The target is a plant protein with a ribosomal protein eL8/eL30/eS12/Gadd45 domain: MVVSKKTKKTQESINNRLALVMKSGKYTLGYKTVLRSLRGSKSKLIIISNNCPPLRKSEIEYYAMLSKVGVHHFNGNNVDLGTACGKYFRVCCLSIIDPGDSDIIKSIPGDQ

The starting binder is a nanobody of 124 residues: QVKLEESGGGLVQAGGSLRLSCAASERSDRIGIVAWFRQAPGAEREFVAVILWYSGRTYYADSVKGRFTISRDNAKVTVYLQMNNLKREDTAVYFCAVKVPDRATPFGELFQYWGQGTQVTVSS

Predicted structure:
């Protein structure tokens, strides 16, 4: 059996898990609050849109490395990520502080 | 204090290649992020490429993606910018910049140390 990437199915699974975080967990949205969350050692997982500016991405990844927090690069732009969060505004990045009922941390390993 | 020395600039014809080097005076385990920027006369300094030292992950400005490659040599504590298929629009002074650990910076001012720059001139 072919063990291939299922990009669309994986994306839908991520979106569903993220929606559950939005309902039952704790999180922050946006560049400044994500950095604050990382510096305060509150973050469990970071998600970044594919159109987040390169230097912002680099800075977030740097602080995530220092805090040993995984970073998931979302397969979508900041409009797509905003929609996945159930928001009517763009989201370039977000920090999951408490996944709540979601298994998103386990499903998207943050050790890479 | 980190000192950065750029080299490798020069005059080259369009379509040609150059390789820039940025040697740091710091230990490799005290380098966080290294980036290349460039500034043409009368323009604002613009981002070119960045490498995260610990992971080797790289990002590029759209204008250079596919033509430029940033890389590092851990032992020499040196970052390179391989520039291929050069265009007249690439003419600028190129600067390397470094973020070291343990220093917070204002938003938008990620890097603490900058080189003096090396001139790249692309003629047609």
């Amino acid at each position: 059996m072919v063990v291939s990437k299922k990009t669309k199915k994986t994306q839908e699974s991520i979106n569903n898990r993220l929606a559950l975080v939005m309902k039952s967990g704790k999180y922050t949205l946006g560049y400044k609050t994500v950095l604050r969350s990382l510096r305060g050692s509150k973050s469990k997982l970071i998600i970044i849109s594919n159109n987040c500016p390169p230097l912002r991405k680099s800075e977030i990844e740097y602080y995530a490395m220092l805090s040993k927090v995984g970073v998931h690069h979302f397969n979508g732009n900041n409009v797509d990520l905003g929609t996945a969060c159930g928001k009517y505004f763009r989201v370039c990045c977000l920090s999951i502080i408490d996944p709540g009922d979601s298994d998103i941390i386990k499903s998207i390993p943050g050790d890479q | 204090q980190v000192k950065l020395e750029e080299s490798g600039g020069g005059l080259v014809q369009a379509g040609g290649s150059l390789r820039l080097s940025c040697a740091a005076s710091e230990r490799s385990d005290r380098i966080g992020i290294v980036a290349w920027f460039r500034q043409a006369p009368g323009a604002e300094r613009e981002f070119v490429a960045v490498i995260l030292w610990y992971s080797g992950r790289t990002y590029y400005a759209d204008s250079v993606k596919g033509r430029f490659t940033i890389s590092r040599d851990n032992a020499k504590v040196t970052v390179y910018l391989q520039m291929n298929n050069l265009k007249r629009e690439d003419t600028a002074v190129y600067f390397c910049a470094v973020k070291v650990p343990d220093r917070a910076t204002p938003f938008g001012e990620l890097f603490q140390y900058w080189g003096q720059g090396t001139q790249v001139t692309v003629s047609s």

Our site is mostly helical, and we number each chain sequentially, without an antibody scheme. The target's L55 lies against binder F37, F47 and F111. The binder's CDR2 loop covers target S58, E61 and M65, holding E61 with a salt bridge from R57 and a hydrogen bond from Y59. In CDR3, K99 meets target Y62, and F107 reaches the target helix bearing L35. Every structure and every effect on binding we will see is computed, not measured.

## Variant 1: L52P/R57F/P101S

We begin with L52P/R57F/P101S, and predicted binding is far weaker than for the starting design. Originally, binder L52 rests on target S58 and E61, R57 pairs with E61, and P101 grazes target Y62. The variant cannot be placed reliably, so its contacts are unknown. Proline may distort CDR2, and phenylalanine cannot form a salt bridge.

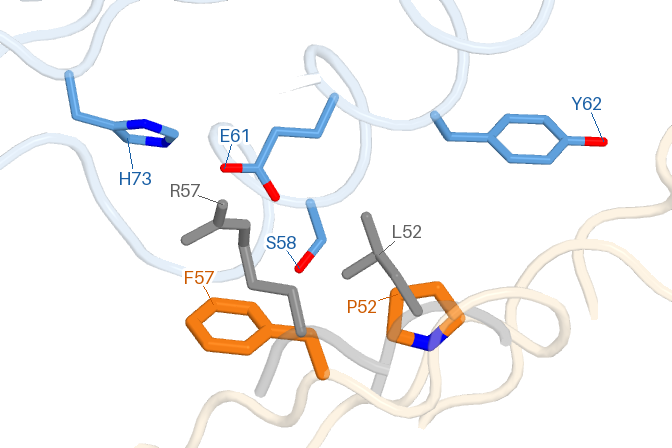
L52P and R57F near target S58, E61, Y62 and H73, with old side chains gray, new ones orange and target residues blue. In every panel, a dashed line is a polar contact in that particular model; the text goes by what most predictions agree on, which may be fewer bonds.

## Variant 2: L52F/F111Y

Back on the starting design, L52F/F111Y is predicted to impair binding severely. No dependable complex emerges, so we reason from the old contacts. A ring at binder position 52 may crowd target S58 and E61, while tyrosine brings a hydroxyl to where F111 meets the target's nonpolar L55.

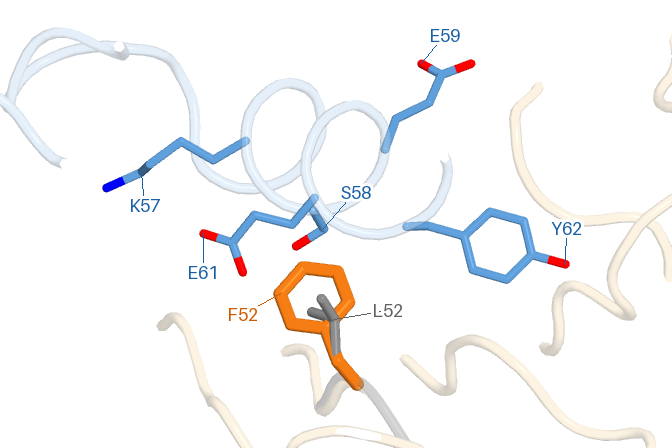
L52F laid onto the earlier design's pose, with target K57, S58, E59, E61 and Y62.

## Variant 3: L52F/F111W

With L52F/F111W, predicted affinity is again far lower than at the start. The binder's placement is uncertain here too. The shared L52F makes crowding at target S58 and E61 a natural suspect, but both variants also enlarge the residue facing target L55, so we cannot divide the blame.

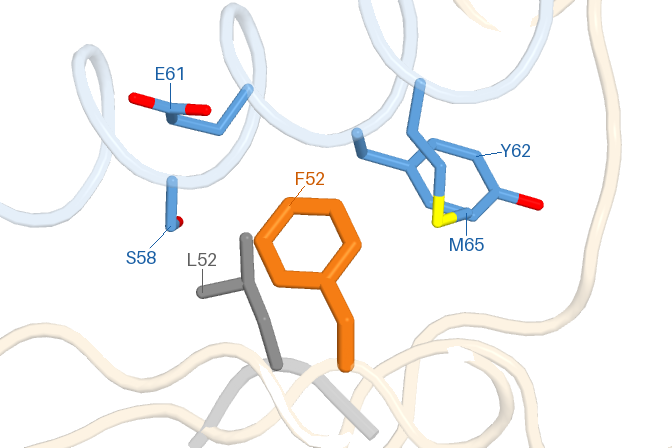
L52F beside target S58, E61, Y62 and M65.

## Variant 4: Y54Q/S55I

Y54Q/S55I is predicted to improve binding, and both mutations go forward in what we now call the current lead. Binder Y54 lies against target M65 and hydrogen-bonds to the backbone of E61; glutamine keeps only the M65 contact. Binder S55 has no steady partner, whereas isoleucine brushes M65. Nonpolar cover plausibly suits methionine, though so light a touch hardly explains the gain.

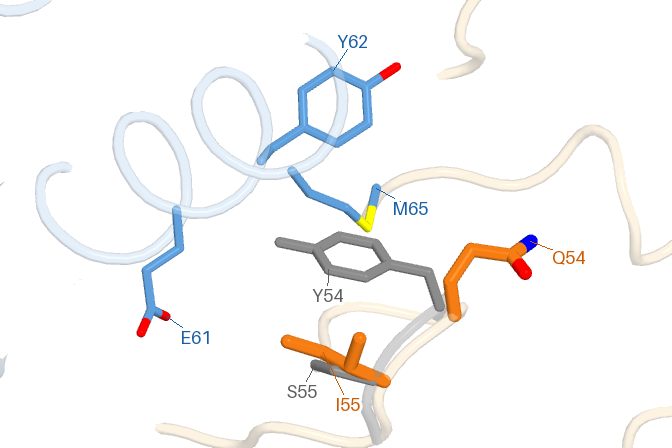
Y54Q and S55I with target E61, Y62 and M65.

## Variant 5: L52I/R57K/Y59W

Next comes L52I/R57K/Y59W, whose predicted binding is weaker than the current lead's. Isoleucine keeps leucine's contacts with target S58, E61 and Y62, and the new lysine preserves the salt bridge to E61. Tryptophan covers the same surface as binder Y59 but loses its hydrogen bond to E61. That loss may be the cost, even though binder K99 gains a hydrogen bond to target Y63.

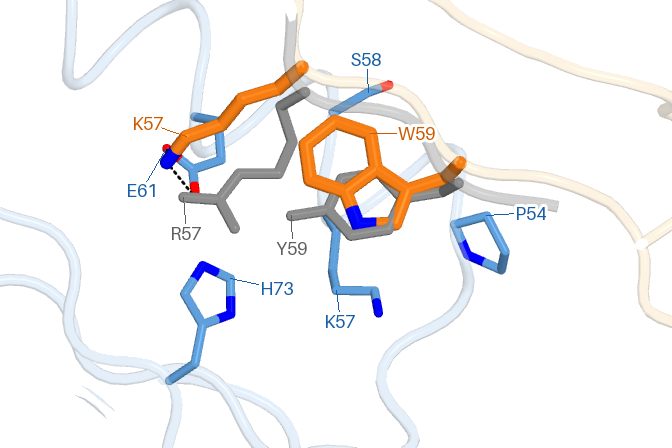
Y59W and R57K among target P54, K57, S58, E61 and H73.

## Variant 6: L52K/K99A

For L52K/K99A, predicted affinity is much lower. In the current lead, both binder residues touch target Y62, and L52 also covers S58 and E61. We get no trustworthy new structure. Burying a charge at position 52 could be costly even with a glutamate nearby, and alanine at 99 is probably too short to reach the tyrosine.

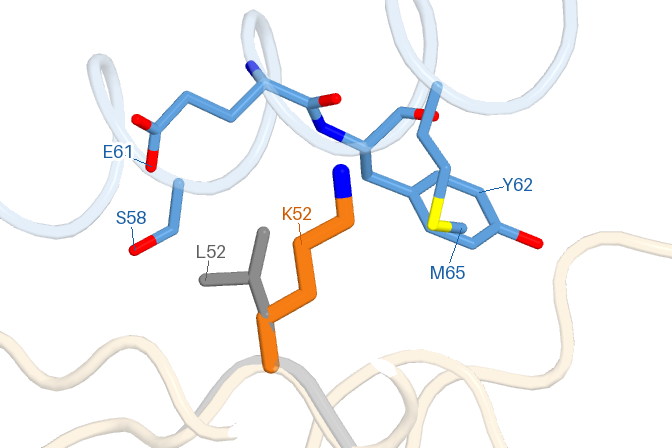
L52K superimposed on the earlier design's pose, with target S58, E61, Y62 and M65.

## Variant 7: I55V/V100A/P101Y

I55V/V100A/P101Y leaves predicted binding about the same, so the current lead stays. Binder positions 55 and 100 still only skim target M65 and Y62, respectively. Tyrosine at 101 turns proline's faint touch into real contact with target Y62 and L66, and binder D102 gains a backbone hydrogen bond to Y62. Notice that added contacts need not bring a net benefit.

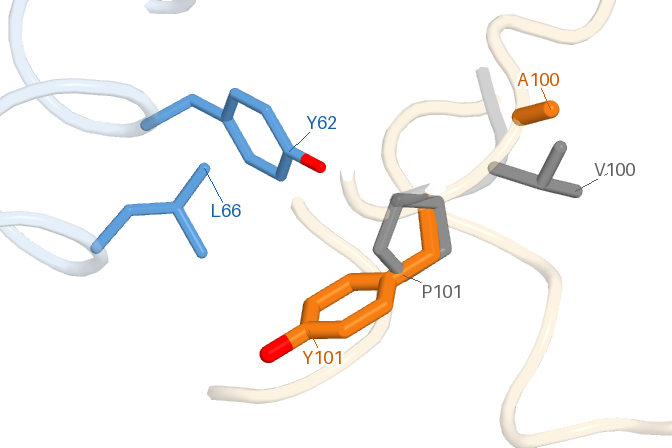
P101Y and V100A next to target Y62 and L66.

## Variant 8: Y59K/L110N

The pair Y59K/L110N is predicted to impair binding greatly. Binder Y59 spreads across target P54, K57, S58 and E61, while L110 leans on target E59. With no reliable arrangement for the variant, we can only infer: lysine gives up the broad ring and brings positive charge near the target's K57, and asparagine removes nonpolar surface.

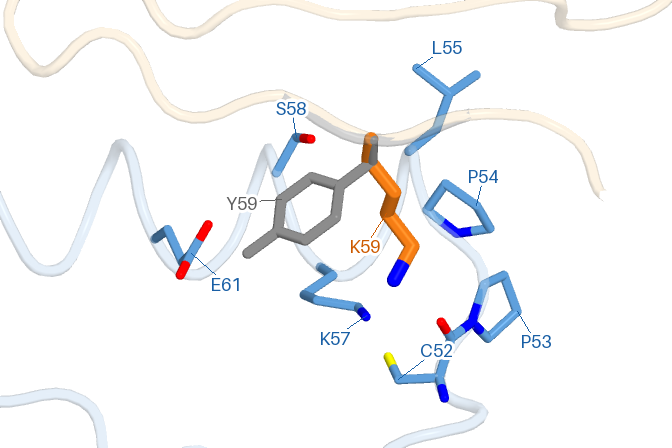
Y59K laid onto the earlier design's pose, with target C52, P53, P54, L55, K57, S58 and E61.

## Variant 9: Q54L/R57Y

Now take Q54L/R57Y: predicted binding is far weaker. The complex is too uncertain to read. Leucine seems chemically reasonable where binder Q54 meets target M65, so suspicion falls on R57Y, which removes the charge that pairs with target E61. Neither mutation is tested alone, however.

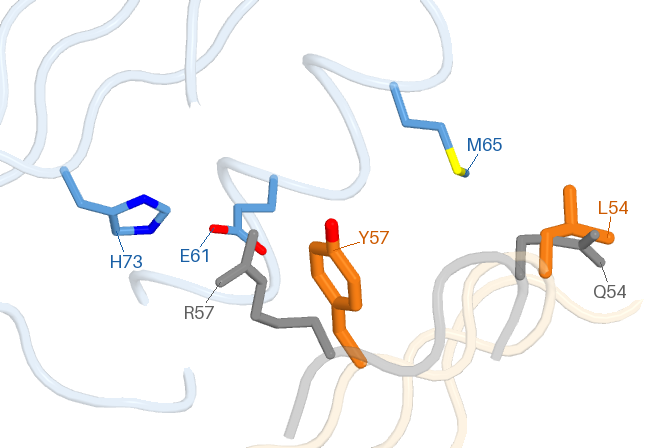
R57Y and Q54L near target E61, M65 and H73.

## Variant 10: G32S/L52N/T105D

G32S/L52N/T105D gives a much lower predicted affinity. Serine at binder position 32 touches target Y62 more fully than glycine does, but asparagine at 52 loses target S58 and E61, keeping only Y62. The backbone hydrogen bond between binder T105 and target R39 gives way to a glancing contact, with no salt bridge from the aspartate. Binder K99 also leaves Y62. Position 52 may simply be a poor home for a polar group.

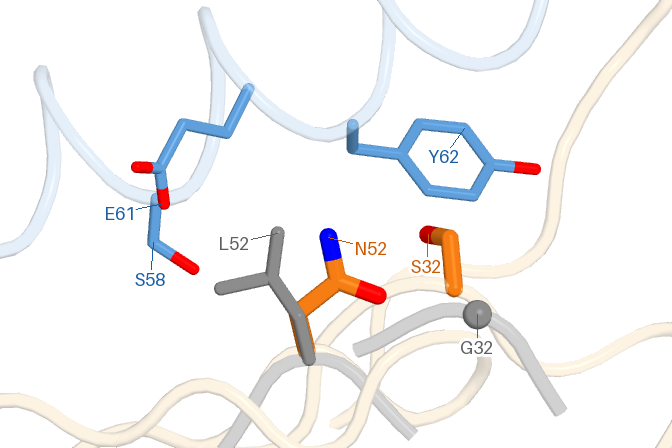
L52N and G32S with target S58, E61 and Y62.

## Variant 11: Y59H/F107M

Y59H/F107M is predicted to impair binding. Histidine retains the hydrogen bond to target E61 but no longer lies against that residue. Binder F107 contacts target K32 and L35 in the current lead, whereas methionine finds no lasting partner, and the bond between binder T105 and target R39 disappears. Both original rings may supply a shape that their replacements lack.

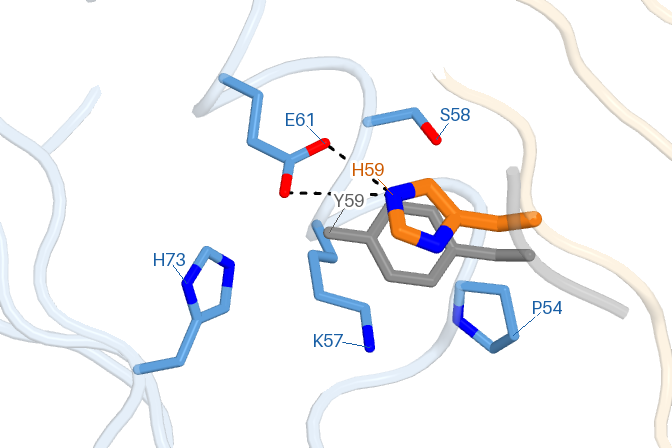
Y59H among target P54, K57, S58, E61 and H73.

## Variant 12: L52I/K99W/T105R

With L52I/K99W/T105R, predicted affinity is higher, and all three mutations join Y54Q/S55I in the current lead. Binder I52 keeps leucine's partners. W99 reaches target Y63 as well as lysine's partner Y62, while R105 gives up threonine's backbone bond to target R39 and has no steady contact. Binder I55 and R57 also settle closer to target M65 and E61. A broad indole against two tyrosines is an appealing explanation, but no variant isolates it.

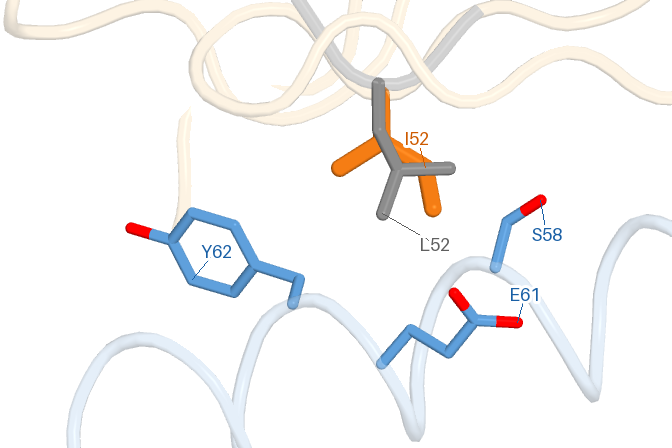
L52I beside target S58, E61 and Y62.

## Variant 13: I33Q/V50W/R103M

Against this updated lead, I33Q/V50W/R103M has far weaker predicted binding. Binder I33 and V50 sit on target S58 and L55, respectively, and R103 touches target R39 despite their like charges. The variant yields no credible docking. Any relief of repulsion is perhaps outweighed by forcing tryptophan into a valine's space or by making position 33 polar.

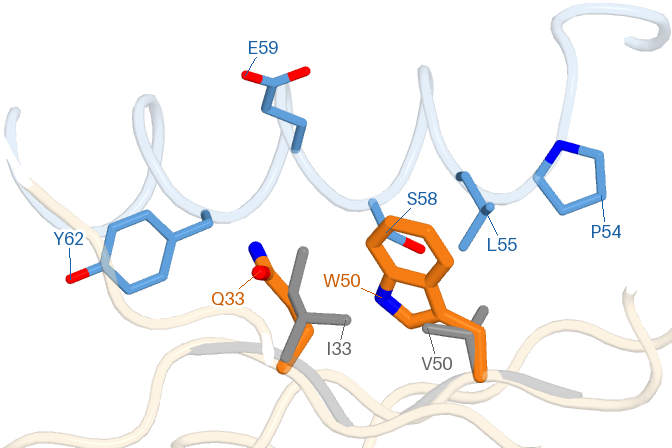
V50W and I33Q overlaid on the earlier design's pose, with target P54, L55, S58, E59 and Y62.

## Variant 14: I52L/R57P/F107L

I52L/R57P/F107L is predicted to impair binding sharply. Proline abolishes the salt bridge to target E61. Binder F107 now nestles among target L35, R36, R39 and Y63, and leucine holds on to none of them. Position 52 loses target Y62, and binder Q54 loses M65. Since leucine serves at 52 in earlier leads, the other two mutations are the likelier causes.

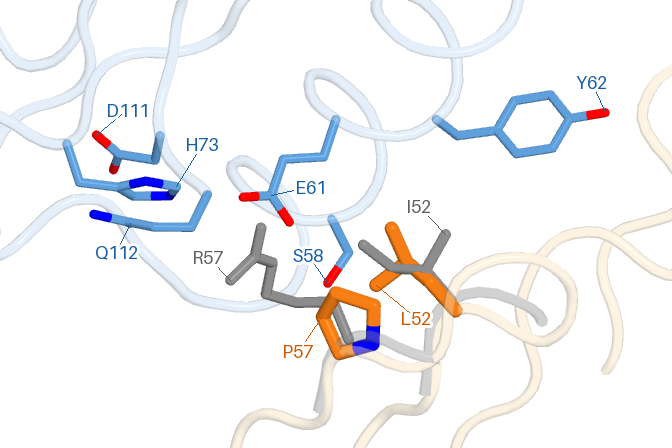
I52L and R57P with target S58, E61, Y62, H73, D111 and Q112.

## Variant 15: I33F/F111L

Predicted affinity is essentially unchanged by I33F/F111L, and we keep the current lead. Phenylalanine at 33 adds target L55 to isoleucine's S58 contact, and leucine at 111 still meets L55. Meanwhile, binder I52 loses target Y62, and binder Y59 loses target P54. This patch seems to tolerate some exchange of hydrophobic residues, though gains and losses may be cancelling.

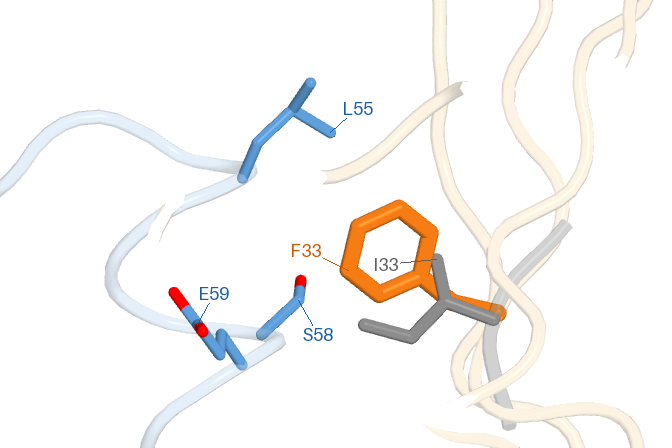
I33F near target L55, S58 and E59.

## Variant 16: I55V/F107N

When we make I55V/F107N, predicted binding is weaker. Valine maintains the contact with target M65, but asparagine loses all of F107's partners, and binder G108 loses its backbone hydrogen bond to target Y31. A new salt bridge from binder R105 to target E59 does not make up the difference. I55V also appears in the neutral variant 7, which points toward the missing ring.

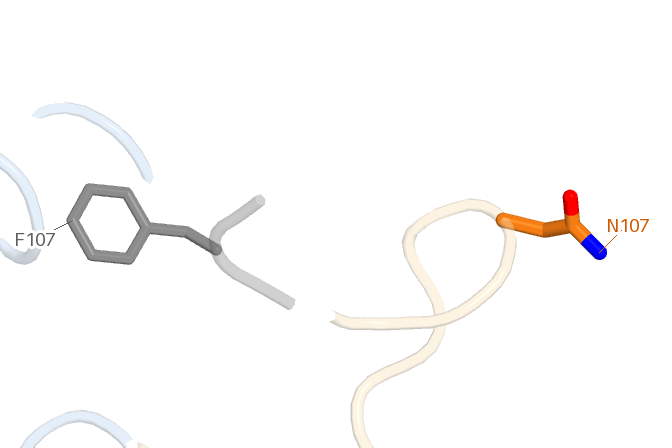
F107N with the old binder laid onto the new pose, and no target residue close enough to draw.

## Variant 17: Y59I/F107N

Y59I/F107N has a lower predicted affinity than the current lead. Isoleucine keeps target P54 and K57 and picks up S58, but loses tyrosine's contact and hydrogen bond with E61. Asparagine at 107 is again disengaged, and the bond between binder G108 and target Y31 is again absent. Either lost ring could contribute.

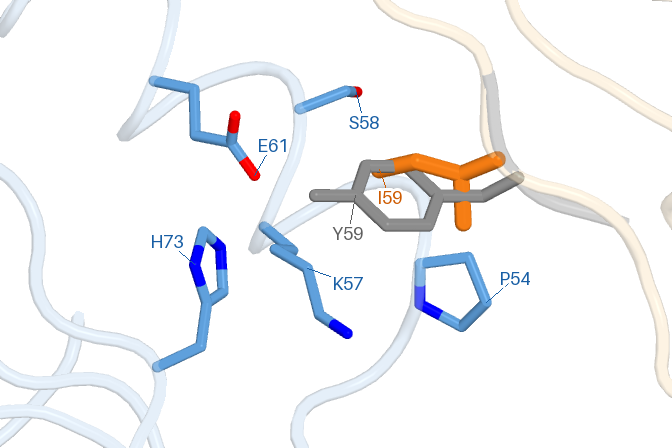
Y59I among target P54, K57, S58, E61 and H73.

## What the target asks of a binder

The best design overall is variant 12, carrying L52I/Y54Q/S55I/K99W/T105R, with far stronger predicted binding than the start: QVKLEESGGGLVQAGGSLRLSCAASERSDRIGIVAWFRQAPGAEREFVAVIIWQIGRTYYADSVKGRFTISRDNAKVTVYLQMNNLKREDTAVYFCAVWVPDRARPFGELFQYWGQGTQVTVSS

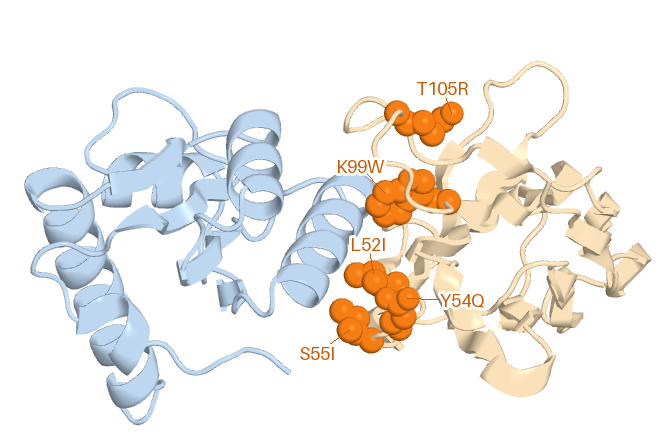
The whole final complex, with the target pale blue, the binder pale orange and side chains that differ from the start as orange spheres.

Because the mutations come in groups, our preferences for single positions are inferences. Around target E61, the predictions favor a positive charge at binder position 57, a tyrosine at 59 that offers both a ring and a hydrogen bond, and leucine or isoleucine at 52. Beside them, Q54 and I55 cover target M65.

In CDR3, the predictions favor aromatic side chains: W99 against target Y62 and Y63, and F107 among target L35, R36, R39 and Y63. Target L55 stays surrounded by the binder's nonpolar F37, F47, V50 and F111, with leucine tolerated at 111 when paired with I33F.

What should we avoid? Predicted binding is weaker in every variant that puts proline, an aromatic ring or a polar side chain at binder position 52, removes the charge at 57, or replaces Y59 or F107. The favored design keeps those anchors and extends its nonpolar contact with the target's methionine and tyrosines.